A binder for this site on a DUF2732 family protein from Pectobacterium had to cover a long, largely helical surface of mixed chemistry. Leucines, alanines and aromatic rings offered nonpolar surface to bury, but they lay among charged and polar groups that are costly to strip of water without supplying a partner. The starting design, a 93-residue minibinder, met this surface with two helices.

Target sequence: DYMHMYKTVGQAMHRKGRNEIAQSMLSHAKAEAKADAHVSFSCRLNDLATHASIHELNNVEIIELLRQEADTFYNSRLDIQEAM

Starting binder: SVENLRELISIAVQMYRWFRDFMLEDGEEDEESEEAIREFLRPLFTVVRLALKQLLNSPELVKNAIEIAREELEDDPEVAEELIDVVYEAANN

This is the structural model for those sequences.
């Protein structure tokens, strides 16, 4: 009885501890993902603006490239959410 | 063409909203998140301006762009006015 109770309490405490650690790691991973996304998306848009200016892209070309960046951003956001 | 104009503005507004929602996901409106949003908007609007310089070839299209910006950003009038400034800048060049 005492050994079974001890075993059950230990399992519950380990599960609770793992959940709290997992939540902390998930929160930290979200913060890191936000920082990486901020730098990555801003840099990609700066590169797009530079590329469009240097190569004198027309409006159709610019719209297509911007749509591709929007798709990339959206897919990256979904990947982050799925990792949770 | 009005279709290309609306597509350009819609894509840009959609990217801004996704980025804004991503940065404010936890309901935090701190200075780092607001700065990140501004740093995202700056190059985004630069890309938009480059396309608008070729699209805005009539006063009617300038008027259309302003109306679209206000429609798409009805919930965020400060950003709408920034985009409208970009429209005027593109038209002036």

All structures and outcomes here were computed, and none was checked by experiment. Each mutant was built on the best design so far, the incumbent, and compared with it.

## Mutant 1

D21H/A36L/E39K left the modelled interface essentially unchanged and was not kept. On the binder's second helix, Leu36 still packed against target His38 and added a backbone hydrogen bond, while Lys39 gave up the glutamate's hydrogen bond to that histidine. Gain and loss may have cancelled. His21, on the first helix, made no lasting contact.

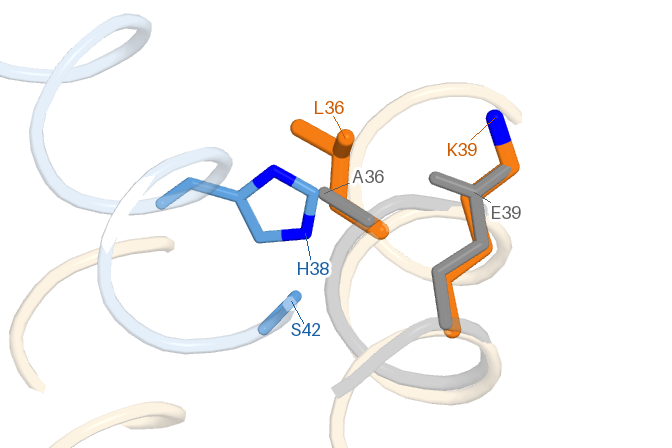
E39K and A36L near target His38 and Ser42, with old side chains gray, new ones orange and target residues blue. Each close-up shows one of several predicted models, with close polar atoms joined by dashes; the description keeps to bonds found in a majority of the models.

## Mutant 2

W18Q/F22Y/P43K was predicted neither to stabilize nor to destabilize the complex, so the incumbent stayed. In the first helix, Gln18 kept only Phe73 of the tryptophan's three target partners, and Tyr22 exchanged target Ile80 for Phe73. In the second, Lys43 added target Ser42 to the proline's contacts. Opposing effects could have been hidden in the combination.

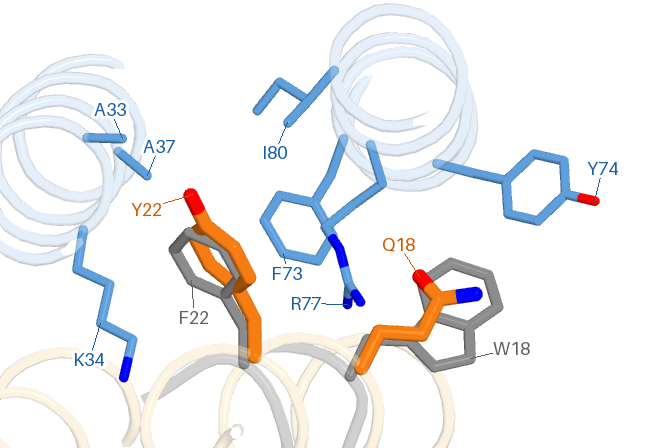
F22Y and W18Q with target Lys34, Ala37, Phe73, Tyr74 and Arg77.

## Mutant 3

With W18M/F22L/E39D the modelled interface improved, and this mutant became the incumbent. Met18 lay against target Phe73 and Tyr74, Leu22 touched Lys34 and Phe73, and the shorter Asp39 lost the hydrogen bond to His38. Contacts mostly thinned, so they did not explain the gain. Flexible methionine may have fitted the target's rings better than tryptophan, but no replacement was isolated.

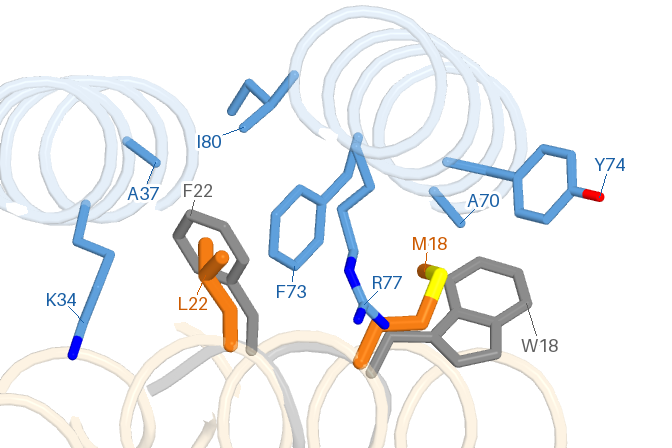
F22L and W18M with target Lys34, Ala70, Phe73 and Tyr74.

## Mutant 4

M15R/P43L was predicted to destabilize the complex severely and was discarded. Met15, midway along the first helix, had reached target Leu45 and Leu66. Arg15 lost both, keeping only Glu69 and Ala70, while Leu43 traded target Asn46 for Ser42. A charge plausibly suited the leucine patch poorly, although either replacement could have contributed.

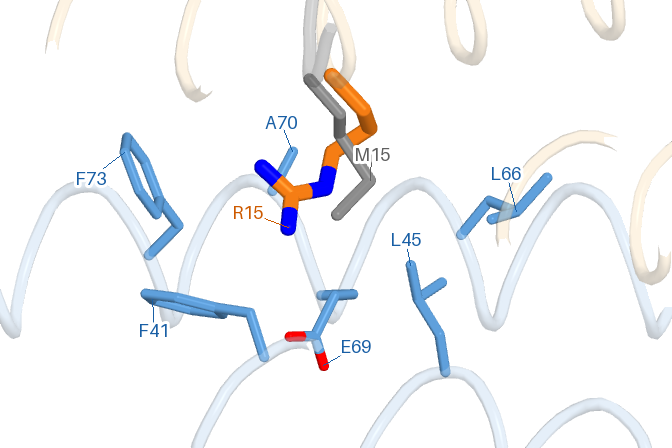
M15R with target Leu45, Leu66, Glu69 and Ala70.

## Mutant 5

The modelled interface deteriorated sharply with A51L/L55F, which was rejected. Late in the second helix, Ala51 had sat against target Asn59 and Ile62, and Leu55 against Asn59. The mutant could not be placed reliably, so its contacts were unknown. Two larger side chains may have crowded this end of the site.

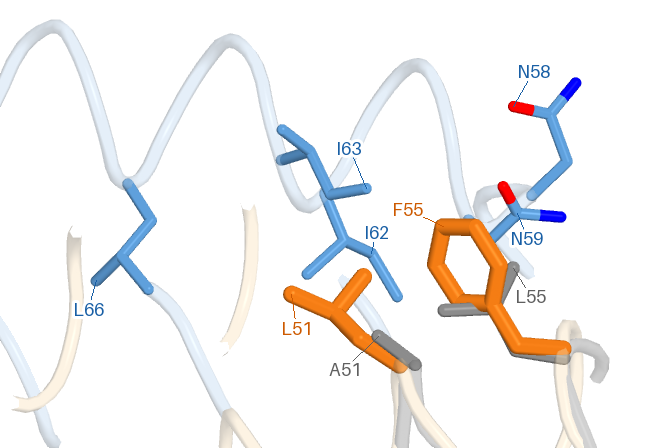
A51L and L55F laid onto the earlier design's pose, near target Asn59, Ile62 and Ile63.

## Mutant 6

E25H made no appreciable difference to the modelled interface and was not adopted. Whether glutamate or histidine, this binder loop residue only grazed target Met84, probably too lightly for its chemistry to matter.

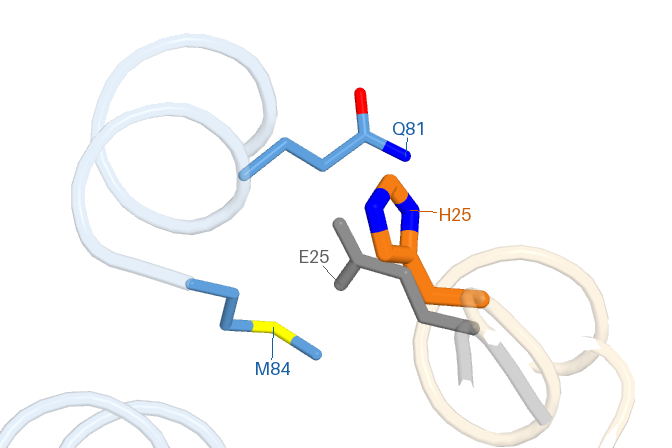
E25H beside target Gln81 and Met84.

## Mutant 7

L8W/M15I/Q54Y was predicted to destabilize the complex greatly, and the incumbent stood. Leu8 had rested on target Ile63, Met15 had reached the leucine patch, and Gln54 had hydrogen-bonded to the target backbone at Leu57 and Asn59. All three sites changed at once and no dependable binding geometry emerged, leaving the cause unresolved.

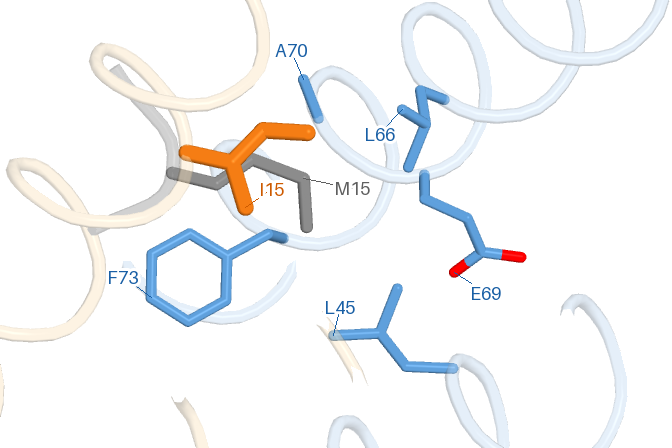
M15I with target Leu45, Leu66, Glu69, Ala70 and Phe73.

## Mutant 8

M15Y was predicted to stabilize the complex and was carried forward. Tyr15 kept the methionine's contacts with target Leu45, Glu69 and Ala70 and exchanged Leu66 for Phe73. Binder Leu44 picked up target Leu66, and binder Met18 gained Ala70. The gain belonged to this single replacement, probably because a broad ring filled the space between the target's leucine and phenylalanine more fully.

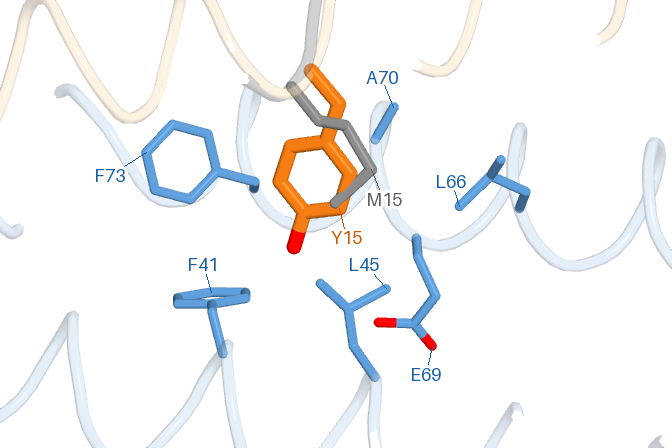
M15Y among target Phe41, Leu45, Leu66, Ala70 and Phe73.

## Mutant 9

Under A36G/V47I the modelled interface deteriorated greatly, and neither replacement was kept. Gly36 lacked the methyl group that had rested on target His38, and glycine also tends to loosen a helix. Ile47 met the same target residues as valine, Leu48, Ala49 and Leu66, but had to fit an extra carbon among them. Either could have been costly.

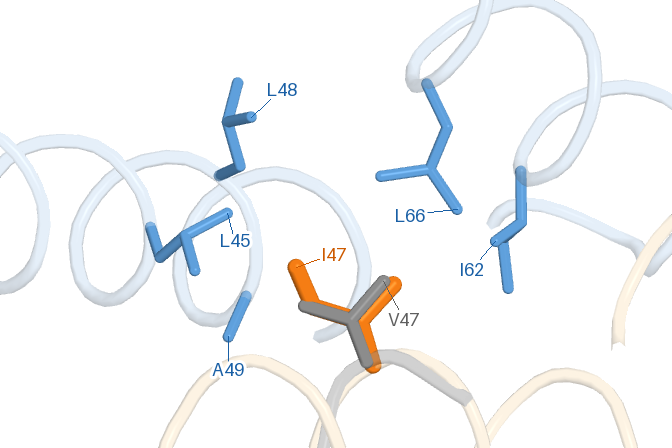
V47I against target Leu48, Ala49 and Leu66.

## Mutant 10

E7M left the predicted stability of the complex about level and was set aside. Glu7, early in the first helix, had formed a salt bridge with target Arg67, whereas methionine merely brushed Arg67 and Ile63. The ion pair apparently contributed little, as is common where water competes for both charges.

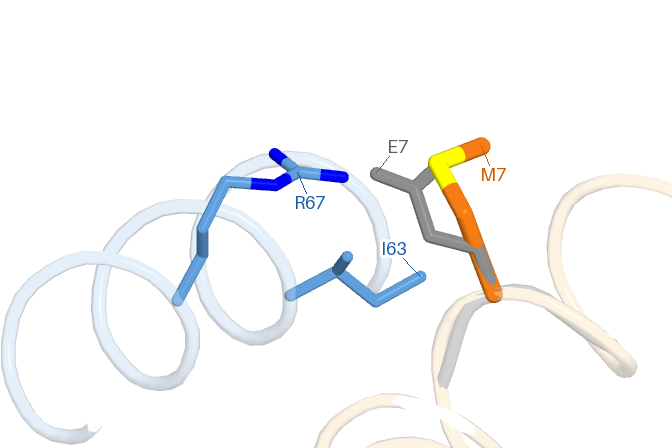
E7M beside target Ile63 and Arg67.

## Mutant 11

The modelled interface held steady with D39E, so aspartate remained. Restoring the longer acid preserved packing on target His38 and added a hydrogen bond to it, without evident benefit. This suggested that the gain in mutant 3 had come mainly from binder positions 18 and 22.

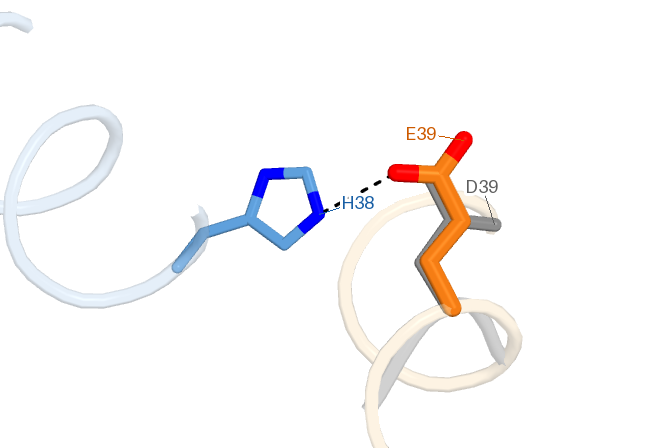
D39E next to target His38.

## Mutant 12

Y15F/E25P/L55F was predicted to destabilize the complex strongly and was dropped. Phe15 kept all the tyrosine's packing partners and added target Leu66, Pro25 made no persistent contact, and Phe55 reached target Ile63 as well as Asn59. Binder Asn4 lost its hydrogen bond to Asn59. Crowding by Phe55, also present in mutant 5, was one possible cause, but so were the missing hydroxyl and a stiffened loop.

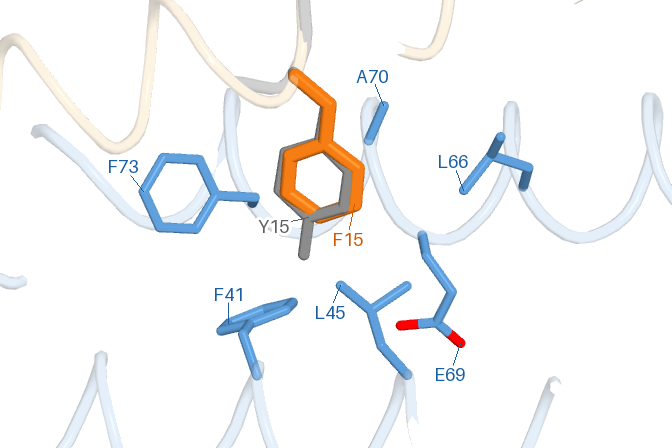
Y15F among target Leu45, Leu66, Glu69, Ala70 and Phe73.

## Mutant 13

F19K alone made the modelled interface deteriorate markedly, and the incumbent was retained. Phe19, in the first helix, had packed against target His38 and Phe73. Lysine hydrogen-bonded to His38 but abandoned Phe73, while binder Tyr15 also lost Phe73 and binder Met23 lost target Lys34. The ring seemed to support a cluster of contacts that a charged chain could not hold together.

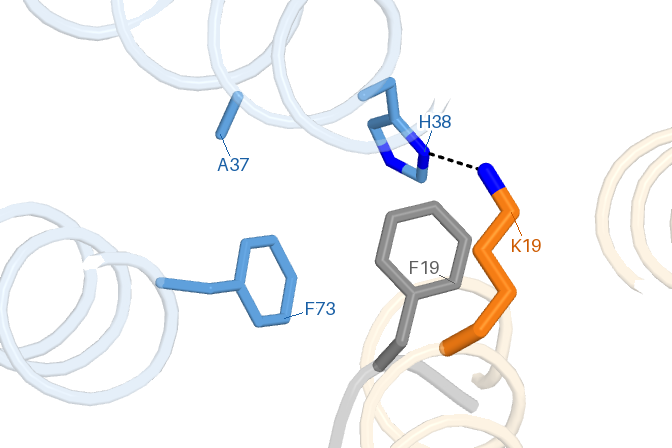
F19K with target Ala37, His38 and Phe73.

## Mutant 14

A large predicted destabilization of the complex followed L8W, which was not kept. Leucine had touched only target Ile63, and tryptophan added Asn59 and Ile62. However, binder Asn4 and Ala51 both lost their hold on Asn59, suggesting that the bulky indole displaced its neighbours. This replacement might also have accounted for mutant 7.

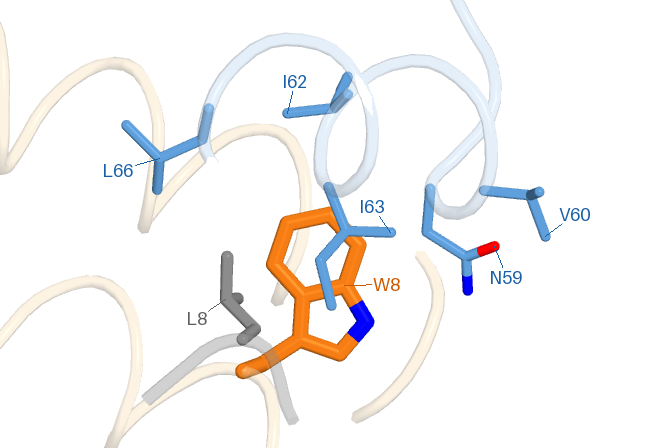
L8W near target Asn59, Ile62 and Ile63.

## Mutant 15

L22Y/P43K improved the modelled interface, giving a new incumbent. Leu22 had by then lain against target Phe73, Ile80 and Met84. Tyr22 kept Phe73 and met Lys34, Ala37 and Arg77 instead, where a polar aromatic ring could suit the long basic side chains. Lys43 added target Ser42 to Leu45 and Asn46, a fitting mix for a hydrocarbon stem with a charged tip. The two were not tested separately. They had brought no gain in mutant 2, perhaps because of Gln18 or other differences in that background.

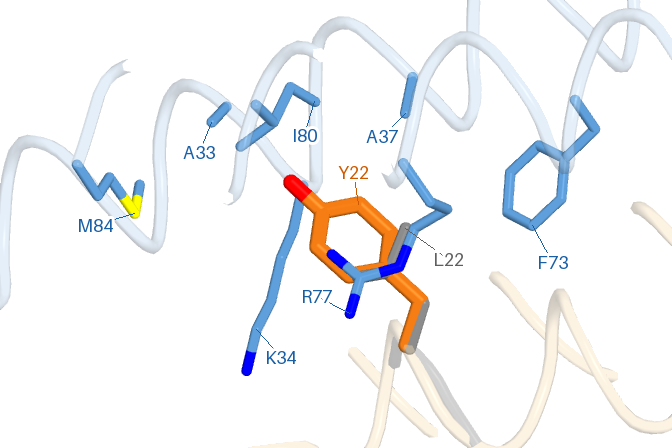
L22Y with target Lys34, Ala37, Phe73, Arg77 and Ile80.

## Mutant 16

E7K/L55A had no clear effect on the modelled interface and was not taken up. Lys7 forfeited the salt bridge to target Arg67, consistent with that pair being dispensable. Ala55 still touched target Asn59, suggesting that a small side chain sufficed there.

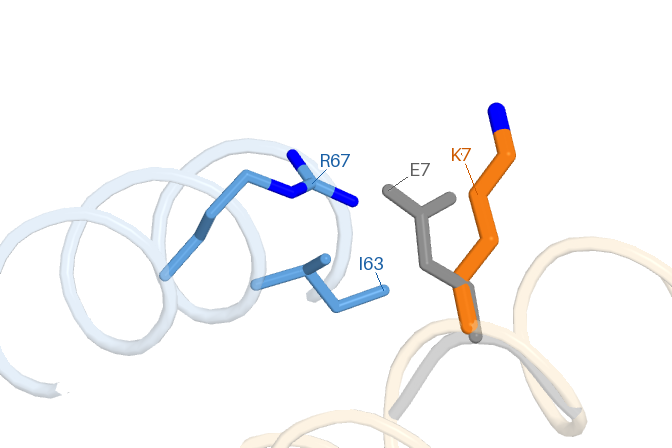
E7K beside target Ile63 and Arg67.

## Mutant 17

With D26N the complex was predicted to be about as stable as before, and the incumbent remained. Neutralizing this binder loop residue reduced a salt bridge with target Lys30 to a glancing contact. This peripheral ion pair, too, appeared to add little.

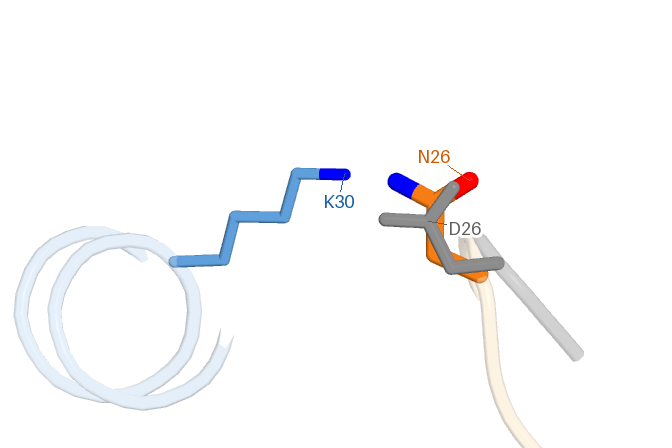
D26N beside target Lys30.

## The final design

Mutant 15 was the best overall, carrying M15Y/W18M/F22Y/E39D/P43K relative to the start. Its modelled interface was confidently placed and greatly improved over the starting one.

Final binder: SVENLRELISIAVQYYRMFRDYMLEDGEEDEESEEAIRDFLRKLFTVVRLALKQLLNSPELVKNAIEIAREELEDDPEVAEELIDVVYEAANN

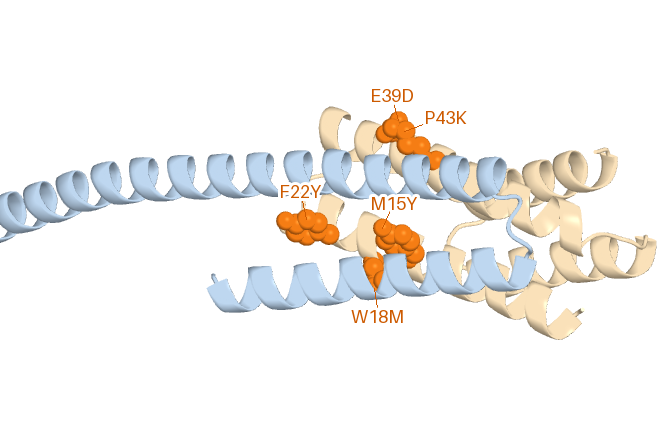
The whole final complex, with the target pale blue, the binder pale orange and side chains that differ from the start as orange spheres.

The predictions favored a nonpolar and aromatic cluster around target Phe73. The firmest evidence was for tyrosine at binder position 15, reaching the target's leucine patch, and for phenylalanine over lysine at 19. Met18, Tyr22 and Lys43 were favored only within combinations. Binder Ile11, Leu44 and Val47 covered target Leu66, and Gln54 bonded to the target backbone, though none was tested alone.

Near target Asn59, Ile62 and Ile63, the predictions favored modest size: leucine over tryptophan at binder position 8 and, less certainly, alanine at 51 and leucine or alanine at 55. Salt bridges from positions 7 and 26, and the choice of acid at 39, mattered little. The changes to avoid, on these predictions, were extra bulk at that snug end, charge in the aromatic cluster and, tentatively, the pairing of glycine at 36 with isoleucine at 47.